Scientist: The target is a HEAT repeat domain-containing protein from the Cyanobacteriota/Melainabacteria group.

Target sequence: MSDYQSSFQSITDLIQGTAQSLKSKFDSFTFKLLVNGLKHEDYEAVVTSIEQLAKEKNPMAIPPLFFVYKAHPIVKAREKAWKAIEIIGDKAEVEKLTEGKETEDAVKALIQHYGNFKRN

Starting minibinder: MNFFEKFLYDFKDDKKMRLFAKVFKKLVKKAKSTNLPTEWKKFRKSDEKKELEKELSDFSEDQKELVLRQLKLMLKDYLREKKKQ

Predicted complex (target, then binder):
């Protein structure tokens, strides 16, 4: 397992821990499959998941997409992840929540904001 | 454990995921014996594909295609990772 995939797995575990108390359609098979697809290091593979998550407009995708944006080894994949975030969420709000934070702390802040049903 | 193996284990209680995992594991075994392109081509015409699509009958055609595309990509990455070992 690569350094990227290992780091992504720790974010996935954090997302699952927070989302377990949520009863929503966002726990569907398709969403889980797409989020797992963000672990692909291969450009074509990861971009396939990024583009479909943007199309589904599921706010719970913003935390894992932000991790792709910050950590994916391929520059173009990082750019695509940011674009997907802009499509799904509020660019200004994401920037505010993540400003000055290390990647893991930024992802935690995003999980708190976008993983809460009352706010979506 | 490979991240795809962990993903399949973490969602083992989902009926769609159980069938997806079954198909994934079967294709891994077949592709190790031959190659992925050959076995993928056979799979696309197989009863296993039909069974998977029947379990996904509540999905749109675009969503079913997405599932099959992800299955192929996961197989490709898994087999490439195993060759490095």

All structures and outcomes here are computed, not measured.

What's the binding outcome of Phe3Asp + Asp14Gly + Asp62His + Glu81Phe in the binder?

Colleague: A large predicted reduction, so the starting design remains our template. Its Phe3 rests against target Met1, Gln5 and Lys39, and its Glu81 hydrogen-bonds to Met1's backbone. Either could be missed, but the mutant can't be placed reliably.

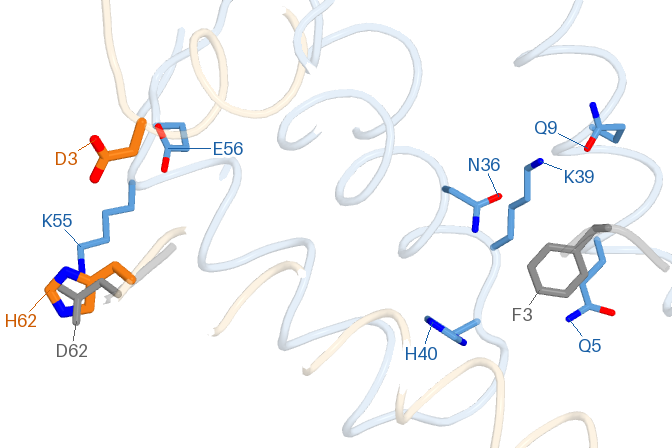
Phe3Asp and Asp62His overlaid on the template's pose near target Gln5, Lys39 and Glu56, with old side chains gray, new ones orange and target residues blue. Only one of the repeated predictions is pictured each time, with dashes for its possible hydrogen bonds; the text counts only contacts that most of the models share.

Scientist: Is Lys6Leu + Phe11Leu + Arg80Glu expected to enhance or reduce affinity?

Colleague: It's expected to reduce it. The template's Lys6 touches target Gln9, Phe11 lies against target Lys32, and Arg80 grazes target Asp42. Glutamate might repel that aspartate, though the mutant's pose is uncertain.

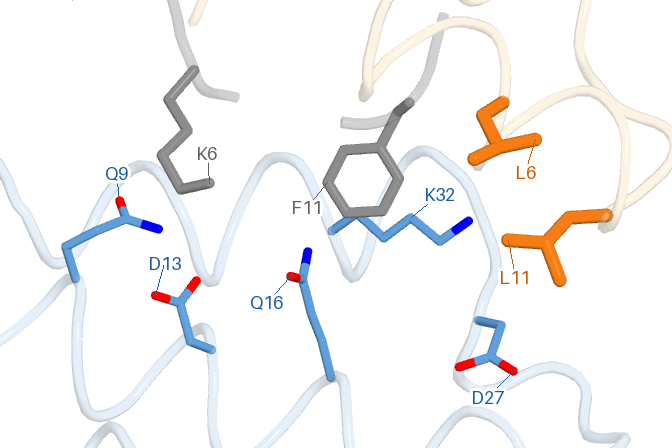
Phe11Leu and Lys6Leu overlaid on the template's pose near target Gln9 and Lys32.

Scientist: Does Asp10Glu + Leu66Gly + Gln70Met impair binding?

Colleague: Yes, binding is predicted to suffer, and no dependable pose emerges. Binder Leu66 normally covers target Leu34 and Gln52. Glycine removes that side chain and tends to destabilize helices, making it a plausible cause.

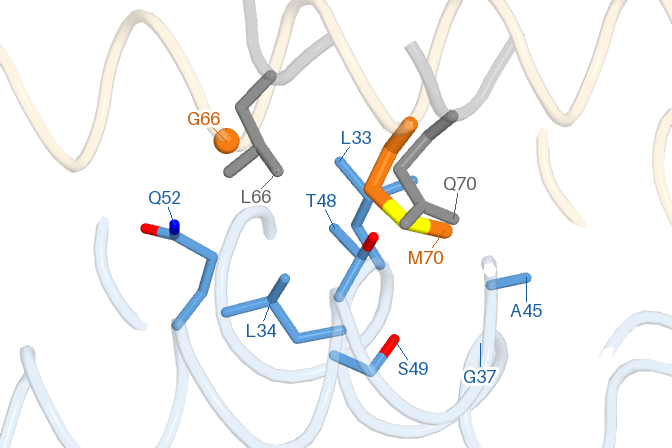
Gln70Met and Leu66Gly near target Leu33, Leu34, Ser49 and Gln52.

Scientist: Does Asp14Gly + Leu66Ser + Met74Glu loosen the binder's hold?

Colleague: Yes, the predicted hold is much weaker. Serine shrinks the binder's hydrophobic Leu66, while glutamate puts a charge where Met74 brushed target Leu33. Both may suit those leucine-rich surroundings poorly, but the new contacts are unresolved.

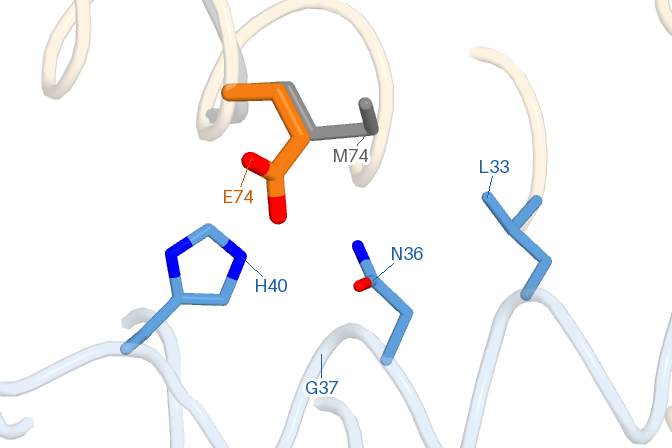
Met74Glu overlaid on the template's pose near target Leu33, Asn36 and His40.

Scientist: Does Gln63Tyr + Gln70Gly do anything to binding?

Colleague: Yes, it's predicted to weaken it. The template's Gln63 has no consistent partner, but its Gln70 meets target Leu33 and hydrogen-bonds to Ser49. Glycine offers neither side-chain interaction, and the mutant's placement is unclear.

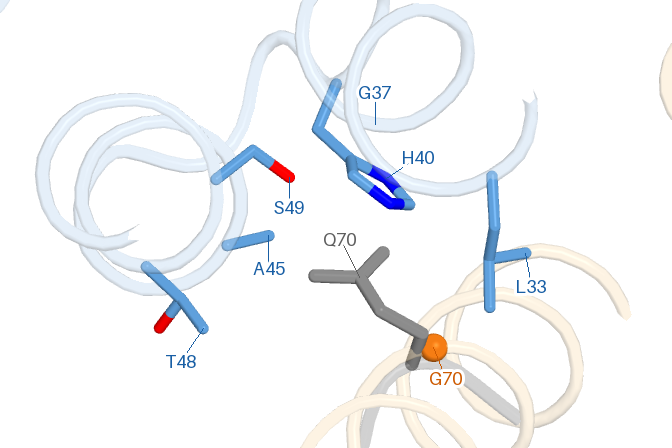
Gln70Gly overlaid on the template's pose near target Leu33 and Ser49.

Scientist: What happens if we go with Gln70Met + Met74Tyr + Asp77Glu?

Colleague: Predicted binding improves greatly, and this becomes the template. Binder Met70 trades the bond to target Ser49 for nonpolar contact with Leu33 and Leu34. Where Met74 only skimmed the target, Tyr74 settles against Leu33, Gly37 and His40, hydrogen-bonding to Asn36 and nearby backbone. Glu77 loses aspartate's hydrogen bond to target His40 but reaches Gln5 and the Glu41 backbone. Binder Arg80 also pairs with target Asp42.

Better coverage of the target may explain the gain, though the replacements share the credit. Met70 appeared in a weaker mutant too, so a combination's fate needn't reflect each member.

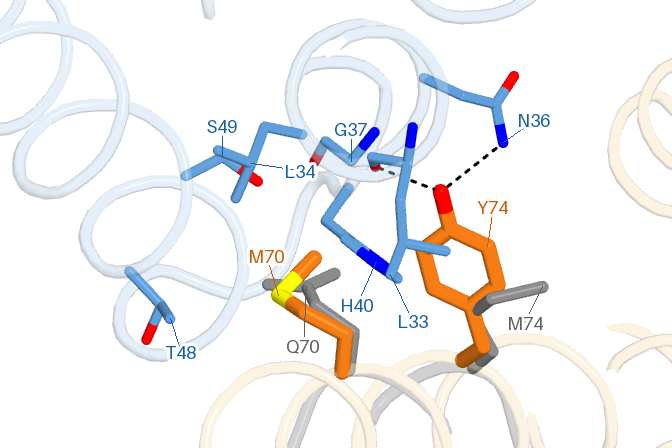
Gln70Met and Met74Tyr near target Leu33, Leu34, Gly37 and His40.

Scientist: What's the outcome of Met17Gly + Glu77Leu + Glu81Arg?

Colleague: A reduction in predicted binding. Binder Gly17 hardly reaches target Phe29, which methionine covered, and Leu77 loses glutamate's contacts altogether. Arg81 hydrogen-bonds to target His40 instead of Gln5, apparently without making up the difference.

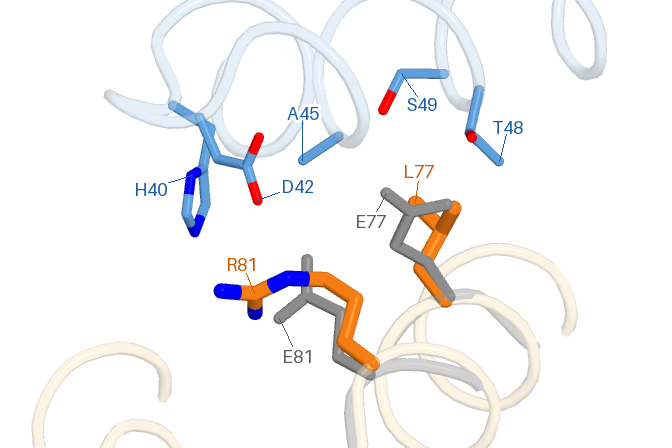
Glu77Leu and Glu81Arg near target His40 and Asp42, with the old binder overlaid on the new pose.

Scientist: Should Phe11Ala + Lys16Ile + Met17Phe + Tyr74Phe raise or lower affinity?

Colleague: It's expected to lower it sharply. Binder Ala11 loses the ring's contacts with target Gln16 and Lys32. Phe74 stays against the target but lacks tyrosine's hydrogen bonds. Ile16 and Phe17 keep touching target Phe29 and add Lys25 and Lys32, respectively, so extra hydrophobic contact there evidently doesn't rescue this combination.

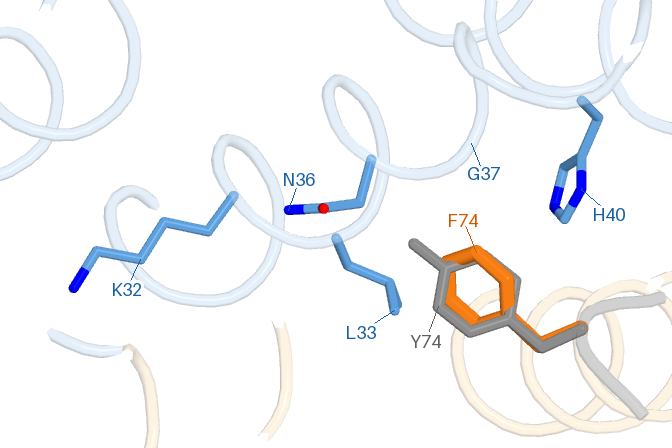
Tyr74Phe near target Leu33, Asn36, Gly37 and His40.

Scientist: Does Phe7Thr + Leu73Tyr + Glu81Thr impair binding?

Colleague: Yes, severely, according to the prediction. The template's Phe7 spans target Lys32, Leu33 and Asn36, while its Leu73 fits against target Glu44, Ala45 and Thr48. Threonine may be too small at 7 and tyrosine too bulky at 73, but there's no trustworthy pose to check.

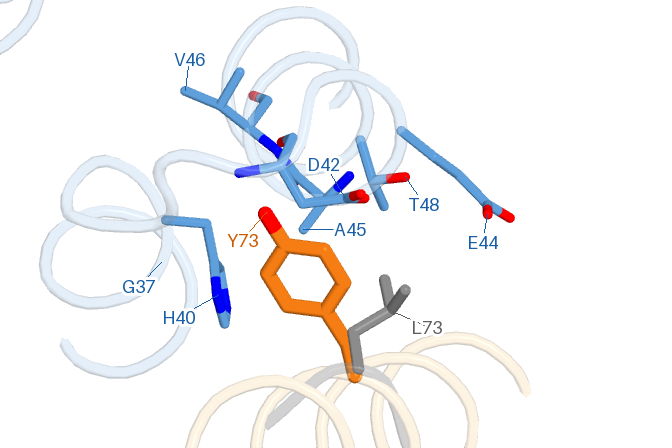
Leu73Tyr overlaid on the template's pose near target Glu44, Ala45 and Thr48.

Scientist: Does Lys6Gln + Met17Glu + Gln63Arg + Lys82Arg reduce the hold on the target?

Colleague: No, the modelled hold becomes firmer, and we carry all these forward. Binder Glu17 keeps methionine's contact with target Phe29 and adds a salt bridge to Lys32. Arg63 reaches the target where glutamine didn't, hydrogen-bonding to Thr30 and pairing with Glu56. Gln6 gives up a salt bridge to target Asp13, and position 82 still has no partner. The new charge pairs are the likeliest explanation.

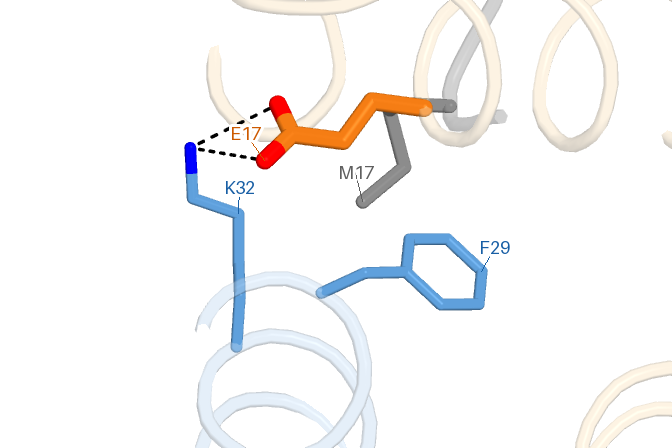
Met17Glu near target Phe29 and Lys32.

Scientist: Does Phe59Met + Arg63Met + Leu73Ile + Tyr74Arg affect binding at all?

Colleague: Yes, it weakens predicted binding considerably. Binder Met59 leaves target Asp27 and Phe29, and Met63 can't sustain arginine's bonds to Thr30 and Glu56. Ile73 moves from target Ala45 and Thr48 to His40. Arg74 exchanges tyrosine's packing for a bond to target Asn36, bringing positive charge near Lys39. Any of these could contribute.

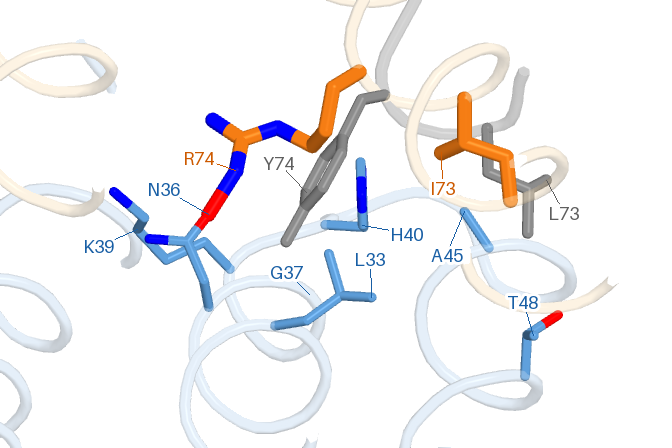
Tyr74Arg and Leu73Ile near target Asn36, Lys39, His40 and Thr48.

Scientist: What happens with Asn35Ser + Glu53Leu + Arg63Lys + Arg69Lys?

Colleague: Predicted binding gets weaker. Binder positions 35 and 53 stay off the interface. Lys63 only grazes target Thr30 and Glu56, and Lys69 loses the hydrogen bond to target Thr48. Charge alone seems insufficient, perhaps because lysine lacks arginine's reach and broad hydrogen-bonding tip.

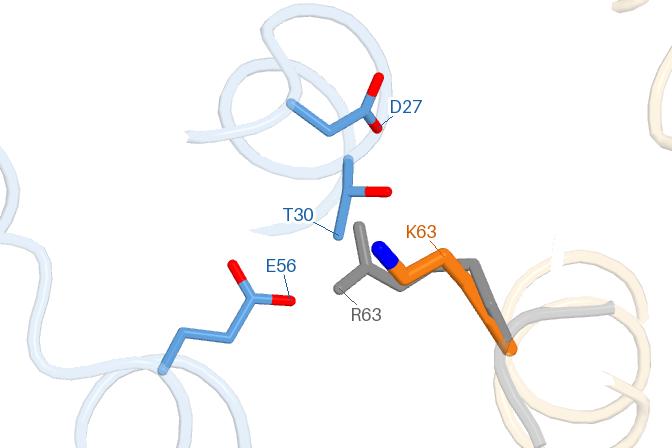
Arg63Lys near target Asp27, Thr30 and Glu56.

Scientist: What's the binding outcome of Lys30Pro + Phe59Tyr + Arg69Lys + Glu81Gln?

Colleague: No meaningful shift is predicted, so the template stands. Binder Tyr59 keeps the ring's contacts and adds a hydrogen bond to target Asp27, Gln81 retains the bond to target Gln5, and position 30 makes no contact. Lys69 again loses its bond to target Thr48, which hints that position 63 mattered more in the previous mutant, though effects could cancel here.

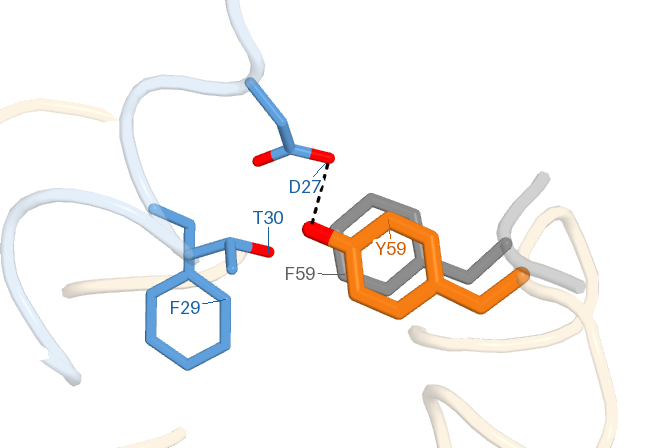
Phe59Tyr near target Asp27, Phe29 and Thr30.

Scientist: Is Tyr74Leu + Glu81Gln expected to enhance or reduce affinity?

Colleague: It's expected to enhance it, giving us a new template. Binder Gln81 keeps its bond to target Gln5 while removing a negative charge near Glu41, which may help, although it was also in that neutral mutant. Leu74 merely brushes target Asn36 and His40, giving up tyrosine's packing and backbone bonds. Those were evidently dispensable here, and the contacts don't fully explain the gain.

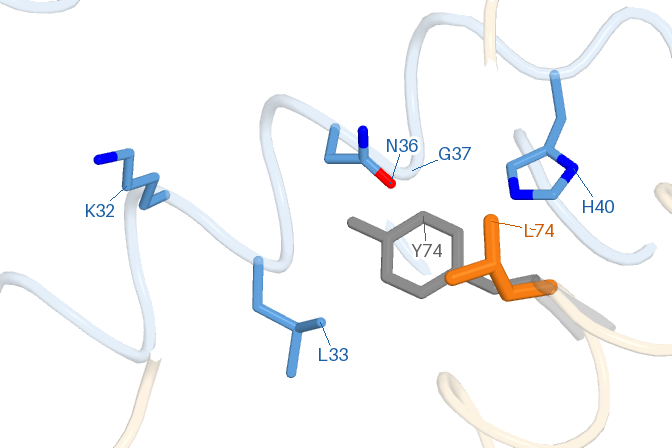
Tyr74Leu near target Leu33, Asn36 and His40.

Scientist: Does Phe11Glu + Asp14Arg + Arg80Pro + Gln81Arg impair binding?

Colleague: Yes, predicted binding drops steeply. The pose shifts, and none of the new side chains holds a contact. Binder Phe11 had covered target Phe29, Lys32, Leu33 and Asn36, a largely nonpolar surface that probably suits glutamate poorly. Pro80 may also disrupt the binder's last helix.

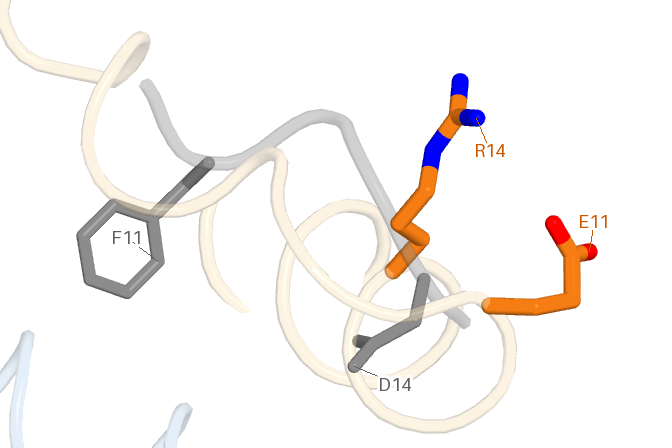
Phe11Glu and Asp14Arg, with the old binder overlaid on the new pose and no target residue close enough to draw.

Scientist: Does Phe11Tyr + Glu77Tyr loosen the hold?

Colleague: Yes, the computed hold is far weaker, and the contacts say little about why. Binder Tyr11 touches the same target residues as phenylalanine, while Tyr77 keeps target His40 and adds Asp42. Burying a hydroxyl at 11 or replacing the acid with a ring at 77 might be costly.

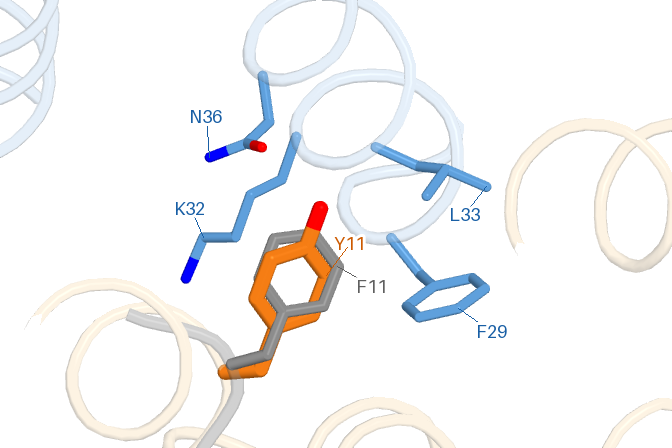
Phe11Tyr near target Phe29, Lys32, Leu33 and Asn36.

Scientist: Does Phe3His + Glu17Lys + Leu56Val change binding?

Colleague: Yes, it's predicted to weaken it greatly. Binder His3 hydrogen-bonds to target Gln5 but loses Asn36, Lys39 and His40. Lys17 replaces the salt bridge to target Lys32 with a like charge, and Val56 loses a faint contact with target Phe29. Lost packing and charge reversal probably both count.

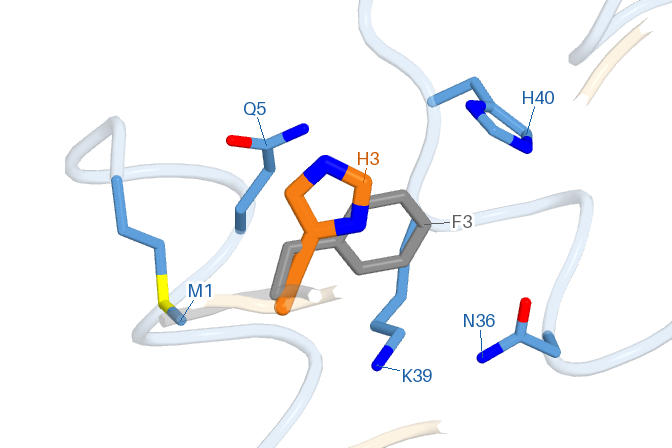
Phe3His near target Met1, Gln5, Asn36, Lys39 and His40.

Scientist: What happens if we go with Phe3Asp + Phe20Tyr + Arg69Tyr?

Colleague: Predicted binding weakens. Binder Asp3 keeps only target Met1 from the ring's broad footprint. Tyr20 preserves contact with target Phe29 and Leu33, while Tyr69 turns the salt bridge with target Glu44 into a hydrogen bond and loses the bond to Thr48. Losing Phe3 is again a suspect, though never tested alone.

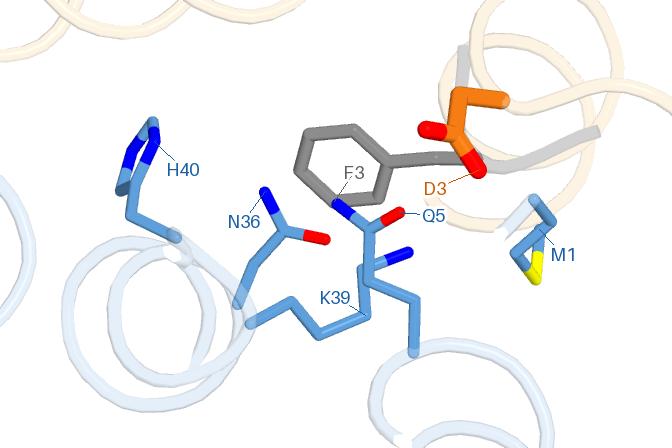
Phe3Asp near target Met1, Gln5, Asn36, Lys39 and His40.

Scientist: Which design comes out best overall?

Colleague: The current template, predicted to bind far better than the start, with a confidently modelled interface. It carries Lys6Gln + Met17Glu + Gln63Arg + Gln70Met + Met74Leu + Asp77Glu + Glu81Gln + Lys82Arg.

Final sequence: MNFFEQFLYDFKDDKKERLFAKVFKKLVKKAKSTNLPTEWKKFRKSDEKKELEKELSDFSEDRKELVLRMLKLLLKEYLRQRKKQ

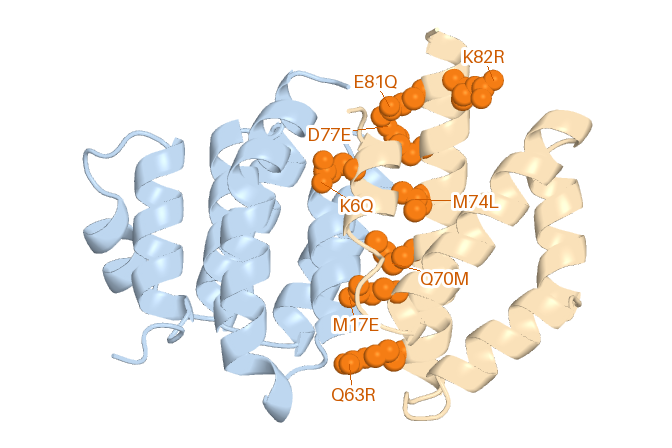
The final complex, with the target pale blue, the binder pale orange and side chains that differ from the start as orange spheres.

Scientist: What does this target want from a binder?

Colleague: The predictions favor hydrophobic coverage of target Phe29, Leu33 and Leu34, supplied by binder Phe11, Phe20, Phe59, Leu66, Val67 and Met70. Binder Phe3 covers the target's N-terminus and His40 region, and Leu73 sits against target Ala45 and Thr48. Position 74 can be a modest leucine.

Around that core they favor matched charges: binder Glu17 facing target Lys32, Arg63 facing Glu56 and, less decisively, Arg69 facing Glu44. Glutamate at binder position 77 and neutral glutamine at 81 suit the end near target His40 and Gln5.

Since replacements always came in groups, individual preferences remain inferences. Still, the predictions argue against replacing Phe3 or Phe11, shrinking Leu66, putting glycine in the contact helices, or placing positive charge at binder positions 17 and 74, beside the target's lysines.